Scientist: The target is shikimate kinase 2 from Yersinia pestis bv. Antiqua: MTQTIFMVGARGAGKTTIGKALAQALGYRFVDTDLFMQQTSQMTVAEVVESEGWDGFRLRESMALQAVTAPKTVVATGGGAVLSSENRAFMRDHGRVIYLRASAAVLAKRLAEDPEEAQRPSLTGKPIVEEILDVLASREALYQDVAHHVLDGTQTPSLVVEQILQMLTGEMVK

The starting design is an 82-residue minibinder: SKELFFYFLNILRKIKEEAKDDEEVQKLLKNALEELEYIEKKLEEDEEFAEEISEEFFDYFIDEAAEVILEALMIIKEQRNQ

Predicted starting complex, target first:
């Protein structure tokens, strides 16, 4: 009832829009870890890496995740947060993890099945859609591993929120 | 992979130019292009940055670019089918 809800998924997957709507429906606060890091550091990812290295950025990402985690909070995570096994374990230990499967990943599958798209030139001799699928596949496994629930992010925000609410309260519904 | 980063950046640029009158596509591309072009500029102008950067740094942005490219292509494909 009061646990933290983590939203994971690729950048641009609608985590912020859907996460805000979910928080409003639950009466929870909403926090975005990327925005939290930007507000506390006043730097972009590239600027943090320039000043503190990639290890410094990863430390900030983990610290932000931990700092924003609290009861009655919906946390939208950055797309790279799942790269860390420590972050994945933290989220599963401290709340419920919702994977919003990115519209790009769903759309990439549909494009890969389209014969006309399979003919586009590419850097490696593969169709561009296959190269994109290869890139996204490494993250898909991590999202699936960390998630308690997987939702289709291509649906309207209200439908996704309704589905999440049913999953979170399904045992308590008469 | 630095090469895949520049490859996807160039694809984003082509989409921006080909769809320059499409507000939906331009909004989709804006943040990704700004970040990736900033990185391109830093790689060209700052040798210390370029020497210290890791493959994980490129992978972080390659994932974003891949998603944006696919969403843009689907918007354009849907508009052509109308």
């Amino acid at each position: 009832m009061t646990q933290t809800i983590f939203m994971v998924g690729a950048r641009g997957a609608g985590k912020t829009t859907i996460g805000k709507a979910l928080a409003q429906a639950l009466g929870y606060r909403f926090v975005d870890t990327d925005l939290f890091m930007q507000q506390t550091s006043q730097m972009t990812v590239a600027e943090v890496v320039e000043s503190e290295g990639w290890d410094g950025f990863r430390l900030r990402e983990s610290m932000a995740l931990q700092a924003v985690t609290a009861p009655k909070t919906v946390v939208a995570t950055g797309g790279g947060a799942v790269l860390s096994s420590e972050n994945r374990a933290f989220m599963r230990d401290h709340g419920r993890v919702i994977y919003l499967r990115a519209s790009a990943a769903v759309l990439a599958k549909r494009l890969a099945e389209d014969p006309e798209e399979a003919q586009r030139p590419s850097l490696t001799g593969k169709p561009i859609v296959e190269e994109i699928l290869d890139v996204l596949a490494s993250r898909e496994a991590l999202y699936q591993d960390v998630a308690h629930h997987v939702l289709d992010g291509t649906q309207t925000p209200s439908l996704v929120v309704e589905q999440i609410l049913q999953m979170l309260t399904g045992e308590m519904v008469k | 992979s630095k090469e895949l980063f520049f490859y996807f950046l160039n694809i984003l640029r082509k989409i921006k130019e080909e769809a320059k009158d499409d507000e939906e596509v331009q909004k989709l591309l804006k943040n990704a292009l700004e970040e990736l072009e900033y990185i391109e500029k830093k790689l060209e102008e700052d040798e210390e940055f370029a020497e210290e950067i890791s493959e994980e740094f490129f992978d972080y942005f390659i994932d974003e670019a891949a998603e944006v490219i696919l969403e843009a292509l689907m918007i354009i494909k849907e508009q052509r089918n109308q």

How does it sit?

Colleague: The structures are computed, and every statement about binding is a prediction drawn from those models, with nothing measured. Binder helix 4 makes most of the interface, setting Tyr60 against target Trp54 and Phe57 and pairing Asp63 with target Arg139. Helix 1 covers the target's hydrophobic Ile128, Ile132 and Val135, while helix 2 meets its Ala46 and Glu50.

Scientist: What does Asp63Tyr/Glu64Trp do to the binder?

Colleague: Predicted binding is greatly improved, and this mutant becomes the working design. Salt bridges to target Arg139 and Arg11 go, but Tyr63 lies against target Val135, Leu136 and Arg139 and hydrogen-bonds to Tyr143. Trp64 only grazes target Arg11, so burying the tyrosine ring is the likelier cause, though neither mutation is tested alone.

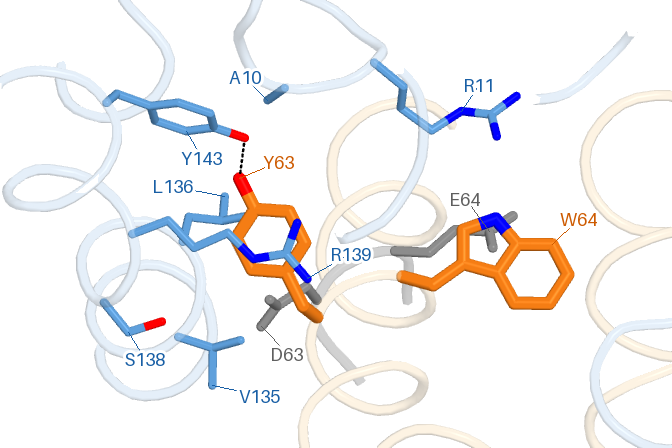
Asp63Tyr/Glu64Trp near target Arg11, Arg139 and Tyr143, with old side chains gray, new ones orange and target residues blue. The close-ups each come from a single predicted structure, whose polar contacts are dashed; the text follows the consensus of the predictions, so the two can differ.

Scientist: And Tyr7Arg/Leu73Arg?

Colleague: Predicted binding is essentially unchanged, so the working design stays. In a shifted pose, Arg73 trades packing against target Leu111 for salt bridges to Asp114 and Glu117, while Arg7 loses the tyrosine's contacts with target Ser122, Leu123 and Ile128. Gains and losses may cancel.

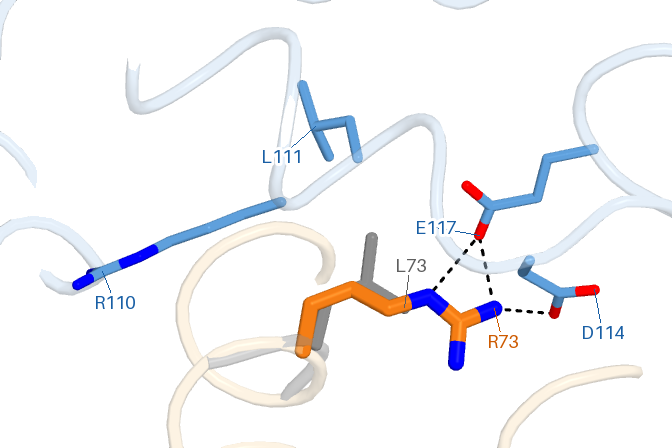
Leu73Arg near target Leu111, Asp114 and Glu117, with the old binder overlaid on the new pose.

Scientist: What about Leu4Ile/Tyr7Ser/Ile62Leu?

Colleague: Predicted affinity is about the same, and the mutations are not kept. Position 4 stays peripheral, and position 62 still meets target Val135. Ser7 hardly reaches target Ile128, suggesting that the ring there is dispensable.

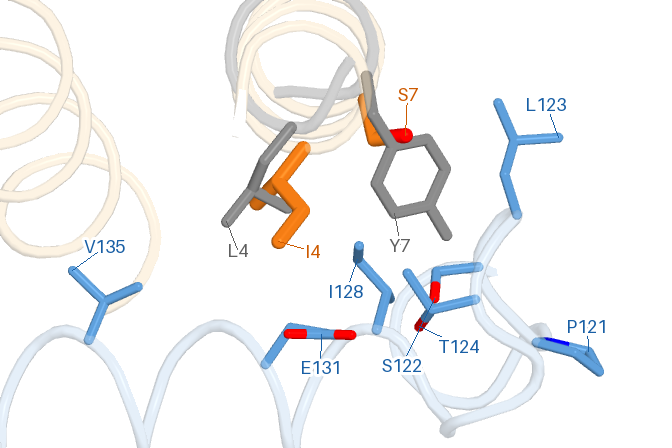
Tyr7Ser and Leu4Ile beside target Leu123, Ile128 and Glu131.

Scientist: How does Tyr7Thr/Ala66Tyr/Met74Ile fare?

Colleague: It is expected to be a much weaker binder. Its placement is too uncertain to read new contacts. Ala66 sits against target Val135 and Leu136, where a tyrosine might not fit, but that is conjecture.

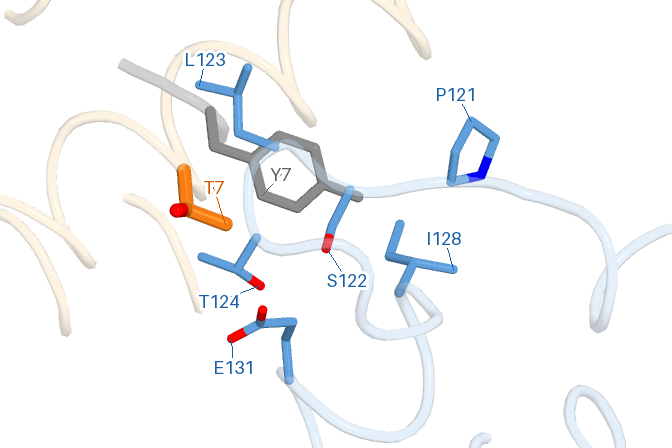
Tyr7Thr with target Ser122, Leu123 and Ile128.

Scientist: And Tyr7Arg/Tyr63Ser?

Colleague: That is predicted to weaken binding. The pose moves, and Arg7 pairs with target Glu131. Ser63 hydrogen-bonds to target Arg139, probably a poor substitute for the ring's packing and its bond to target Tyr143.

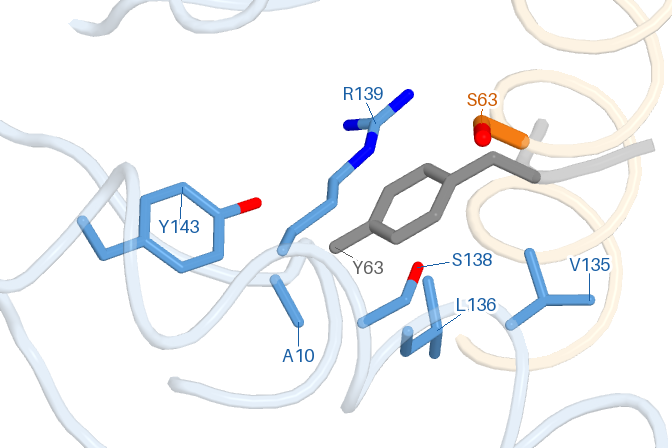
Tyr63Ser beside target Val135, Arg139 and Tyr143.

Scientist: What comes of Ile11Phe/Ile53Phe/Met74Phe?

Colleague: It roughly ties the working design in silico and is set aside. Phe11 and Phe74 meet the same target residues as before, Ile128 and Leu107. Phe53 adds packing around target Val49 and Trp54, without evident benefit.

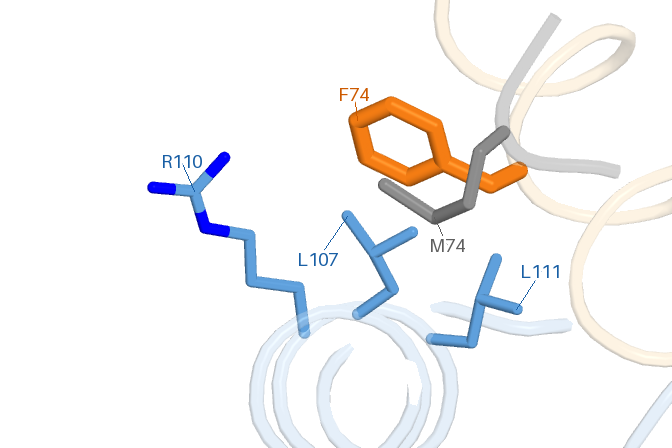
Met74Phe near target Leu107, Arg110 and Leu111.

Scientist: And Phe57Met/Leu73Arg?

Colleague: Predicted affinity is lower. Met57 keeps contact with target Val49 and Trp54, and Arg73 finds target Glu113 and nearby backbone. However, the binder shifts, taking its Phe8 off target Glu131 and Val135, which may outweigh those additions.

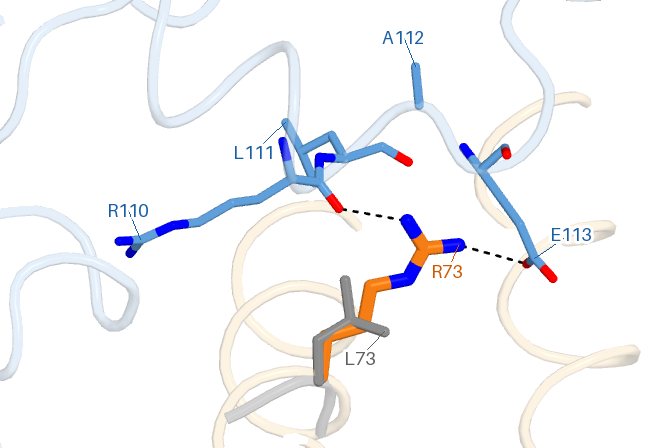
Leu73Arg near target Arg110, Leu111 and Glu113, with the old binder superimposed on the new pose.

Scientist: What about Tyr7Arg/Phe57Met/Leu73Arg?

Colleague: This mutant slightly outperforms the working design in silico and replaces it. Arg7 swaps ring packing for a salt bridge to target Glu131 and a hydrogen bond to Ser122. Met57 keeps its predecessor's partners, Arg73 only brushes the target, and binder Leu70 gains target Leu107 and Leu111. Neither pair tried earlier helps, so the small gain seems to depend on the combination.

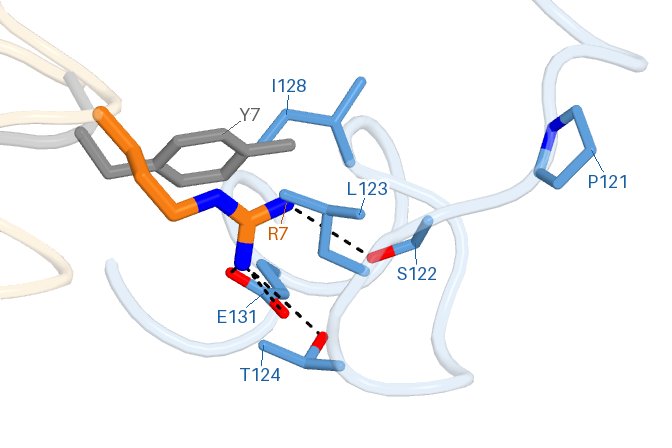
Tyr7Arg beside target Ser122, Ile128 and Glu131.

Scientist: How about Tyr63Ser/Trp64Met/Lys77Ala?

Colleague: Predicted binding is sharply reduced. Ser63 offers just a hydrogen bond to target Arg139, Met64 has no lasting contact, and Ala77 loses the lysine's hold on target Lys109 and Arg110. The missing Tyr63 ring probably contributes.

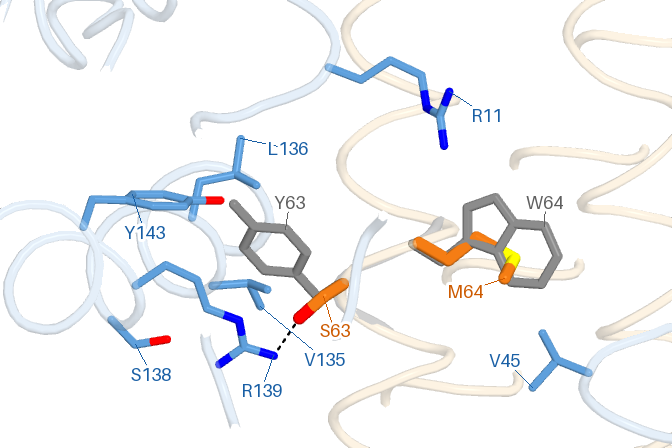
Tyr63Ser and Trp64Met with target Arg11, Val45, Arg139 and Tyr143.

Scientist: And Glu35Val/Tyr63Ser?

Colleague: Predicted affinity is far lower. Val35 still touches target Val45 but loses the glutamate's hydrogen bonds to the backbone there. Ser63 scarcely reaches target Val135 and Arg139, presumably leaving the tyrosine's site unfilled.

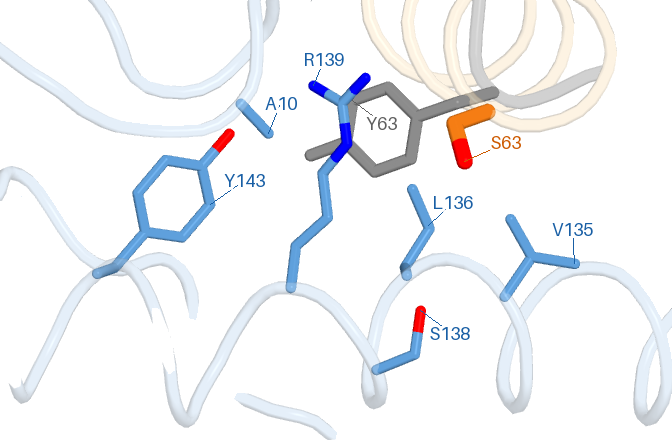
Tyr63Ser near target Val135, Leu136 and Arg139.

Scientist: What does Glu35Ala/Glu56Asp do?

Colleague: It is predicted to strengthen binding and becomes the working design. Ala35 gives up hydrogen bonds to the target backbone, and Asp56 nearly lets go of target Trp54. Meanwhile binder Tyr38 gains target Val49 and Glu50, and binder Tyr60 gains target Arg58. The shorter side chains may let these rings settle closer.

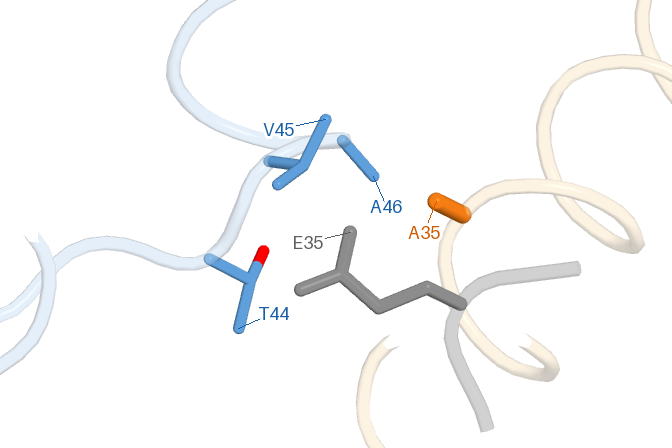
Glu35Ala beside target Thr44, Val45 and Ala46.

Scientist: And Lys14Glu/Glu18Ile/Tyr63Asp?

Colleague: It underperforms badly in silico. Glu14 pairs with target Arg120 but sits near the like-charged Glu117, and binder position 18 remains out of contact. Asp63 restores the salt bridge to target Arg139, apparently too little to repay losing Leu136 and Tyr143.

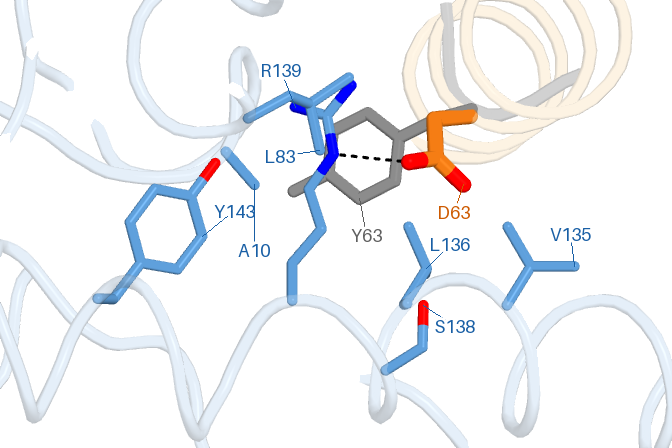
Tyr63Asp with target Leu136, Arg139 and Tyr143.

Scientist: What about Lys14Tyr/Tyr60His/Arg80Tyr?

Colleague: Predicted binding is reduced. Tyr14 gains target Asp114 and Glu117, but Tyr80 forfeits a salt bridge to target Glu113. His60 stays against target Trp54 and Phe57 and bonds to Arg58, yet loses the hydrogen bonds to target Glu61 and Gly80, perhaps because histidine is shorter.

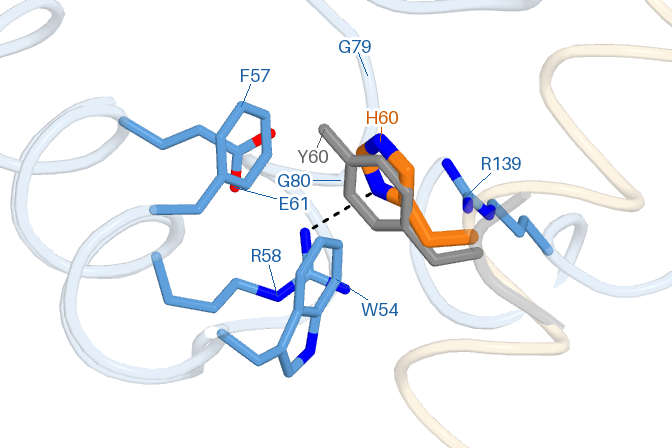
Tyr60His among target Trp54, Phe57, Arg58, Glu61 and Gly80.

Scientist: How does Ile11Asn/Leu70Asp fare?

Colleague: A much weaker binder is expected. Asn11 leaves target Ile128 to hydrogen-bond with Glu117, while Asp70 pairs with target Arg110 and loses Leu111. Both put polar groups where hydrophobic ones meet the target, and the new bonds probably cannot repay the cost of shedding water.

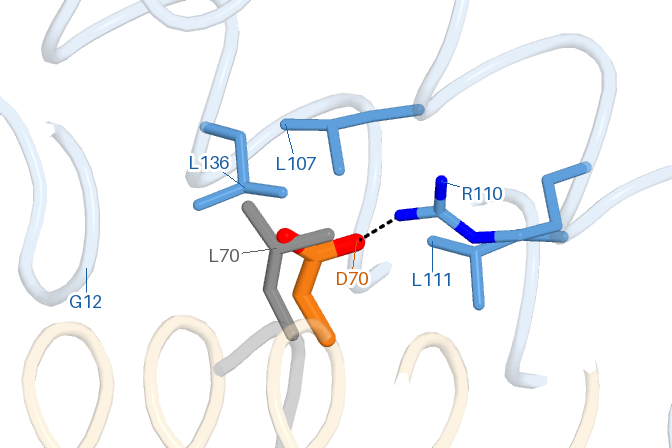
Leu70Asp beside target Leu107, Arg110 and Leu111.

Scientist: And Tyr63Asp/Arg73Leu?

Colleague: Predicted affinity is much lower. Leu73 exchanges a hydrogen bond to the target backbone for packing against Leu111, Leu123 and Thr124. Of the tyrosine's target partners, Asp63 retains only Arg139, which is the likelier source of the loss.

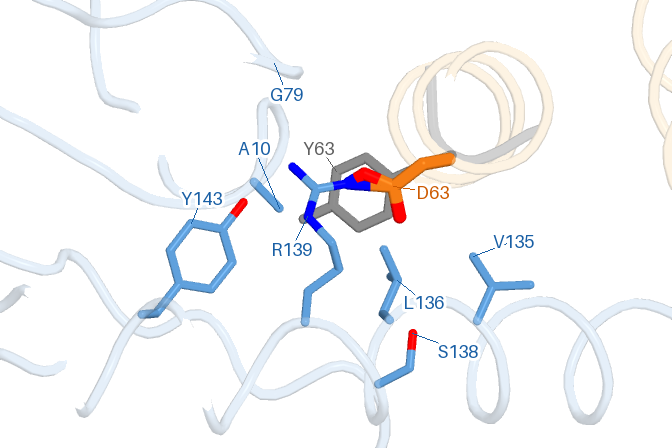
Tyr63Asp near target Gly79, Val135 and Arg139.

Scientist: What comes of Lys14Glu/Tyr38Val/Tyr63Asp?

Colleague: These are predicted to weaken binding greatly. The pose shifts, Glu14 finds no stable partner, and Val38 loses target Val49 and the hydrogen bond to Glu50. Asp63 again holds only target Arg139, so removing either ring could contribute.

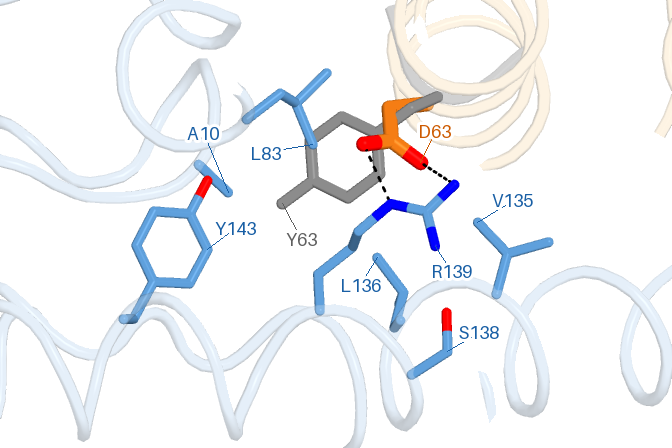
Tyr63Asp with target Leu83, Arg139 and Tyr143.

Scientist: How about Met57Phe/Tyr63Ser?

Colleague: It underperforms by a wide margin in silico. Binder position 57 meets target Trp54 either way. Ser63 touches target Leu83 and Arg139 but abandons Val135, Leu136 and Tyr143, again pointing to the lost ring.

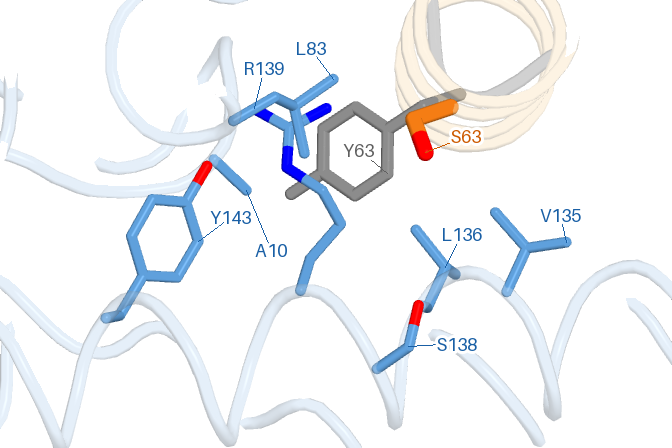
Tyr63Ser among target Leu83, Val135, Arg139 and Tyr143.

Scientist: And Phe8Val/Tyr63Trp?

Colleague: Predicted binding is greatly reduced. Trp63 preserves the packing but lacks the hydrogen bond to target Tyr143. Val8 reaches only target Ile132, whereas phenylalanine also covers Ile128, Glu131 and Val135. Either loss could be responsible.

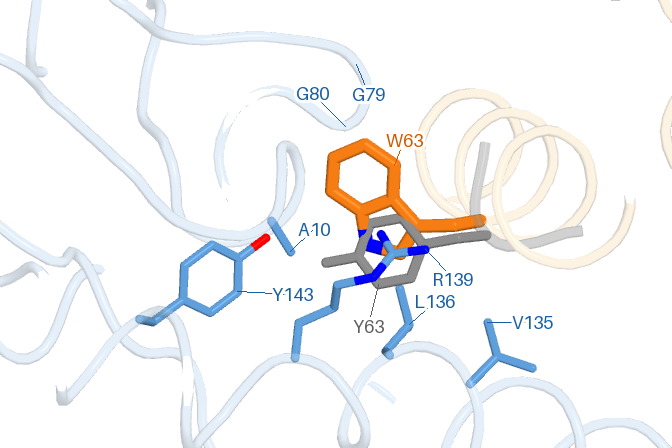
Tyr63Trp beside target Gly79, Val135, Arg139 and Tyr143.

Scientist: Which design comes out best overall?

Colleague: The one carrying Tyr7Arg/Glu35Ala/Glu56Asp/Phe57Met/Asp63Tyr/Glu64Trp/Leu73Arg: SKELFFRFLNILRKIKEEAKDDEEVQKLLKNALEALEYIEKKLEEDEEFAEEISEDMFDYFIYWAAEVILEARMIIKEQRNQ

Its interface is confidently modeled, and its predicted affinity is far higher than the starting design's.

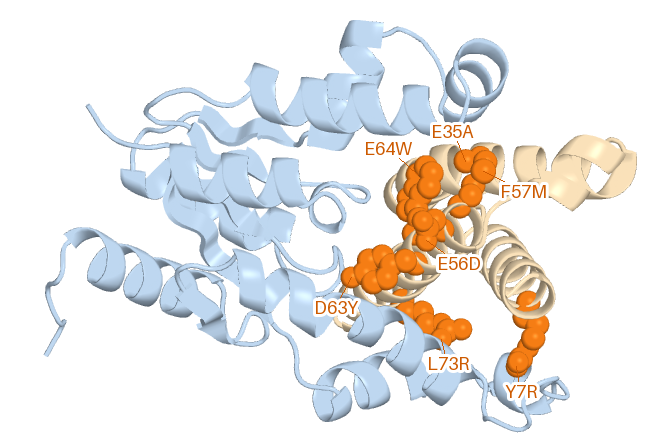
The final complex, with the target pale blue, the binder pale orange and side chains that differ from the start as orange spheres.

Scientist: So what does this target want from a binder?

Colleague: The predictions favor tyrosines that both pack and hydrogen-bond. The clearest is binder Tyr63, against target Val135, Leu136, Arg139 and Tyr143: every mutant replacing it underperforms, though always alongside other mutations. More tentatively, they favor Tyr60 by target Trp54 and Glu61, and Tyr38 by target Glu50.

They also favor sizable hydrophobic side chains at binder positions 8, 11 and 70, facing the target patches around Ile128 and Leu107, and the shorter pairing of Ala35 with Asp56. Binder Arg7 appears helpful only in combination. They argue against small polar or acidic residues at 63, polar replacements at 11 and 70 together, and possibly bulk at 66. A new salt bridge seldom seems to make up for packing lost at these central positions.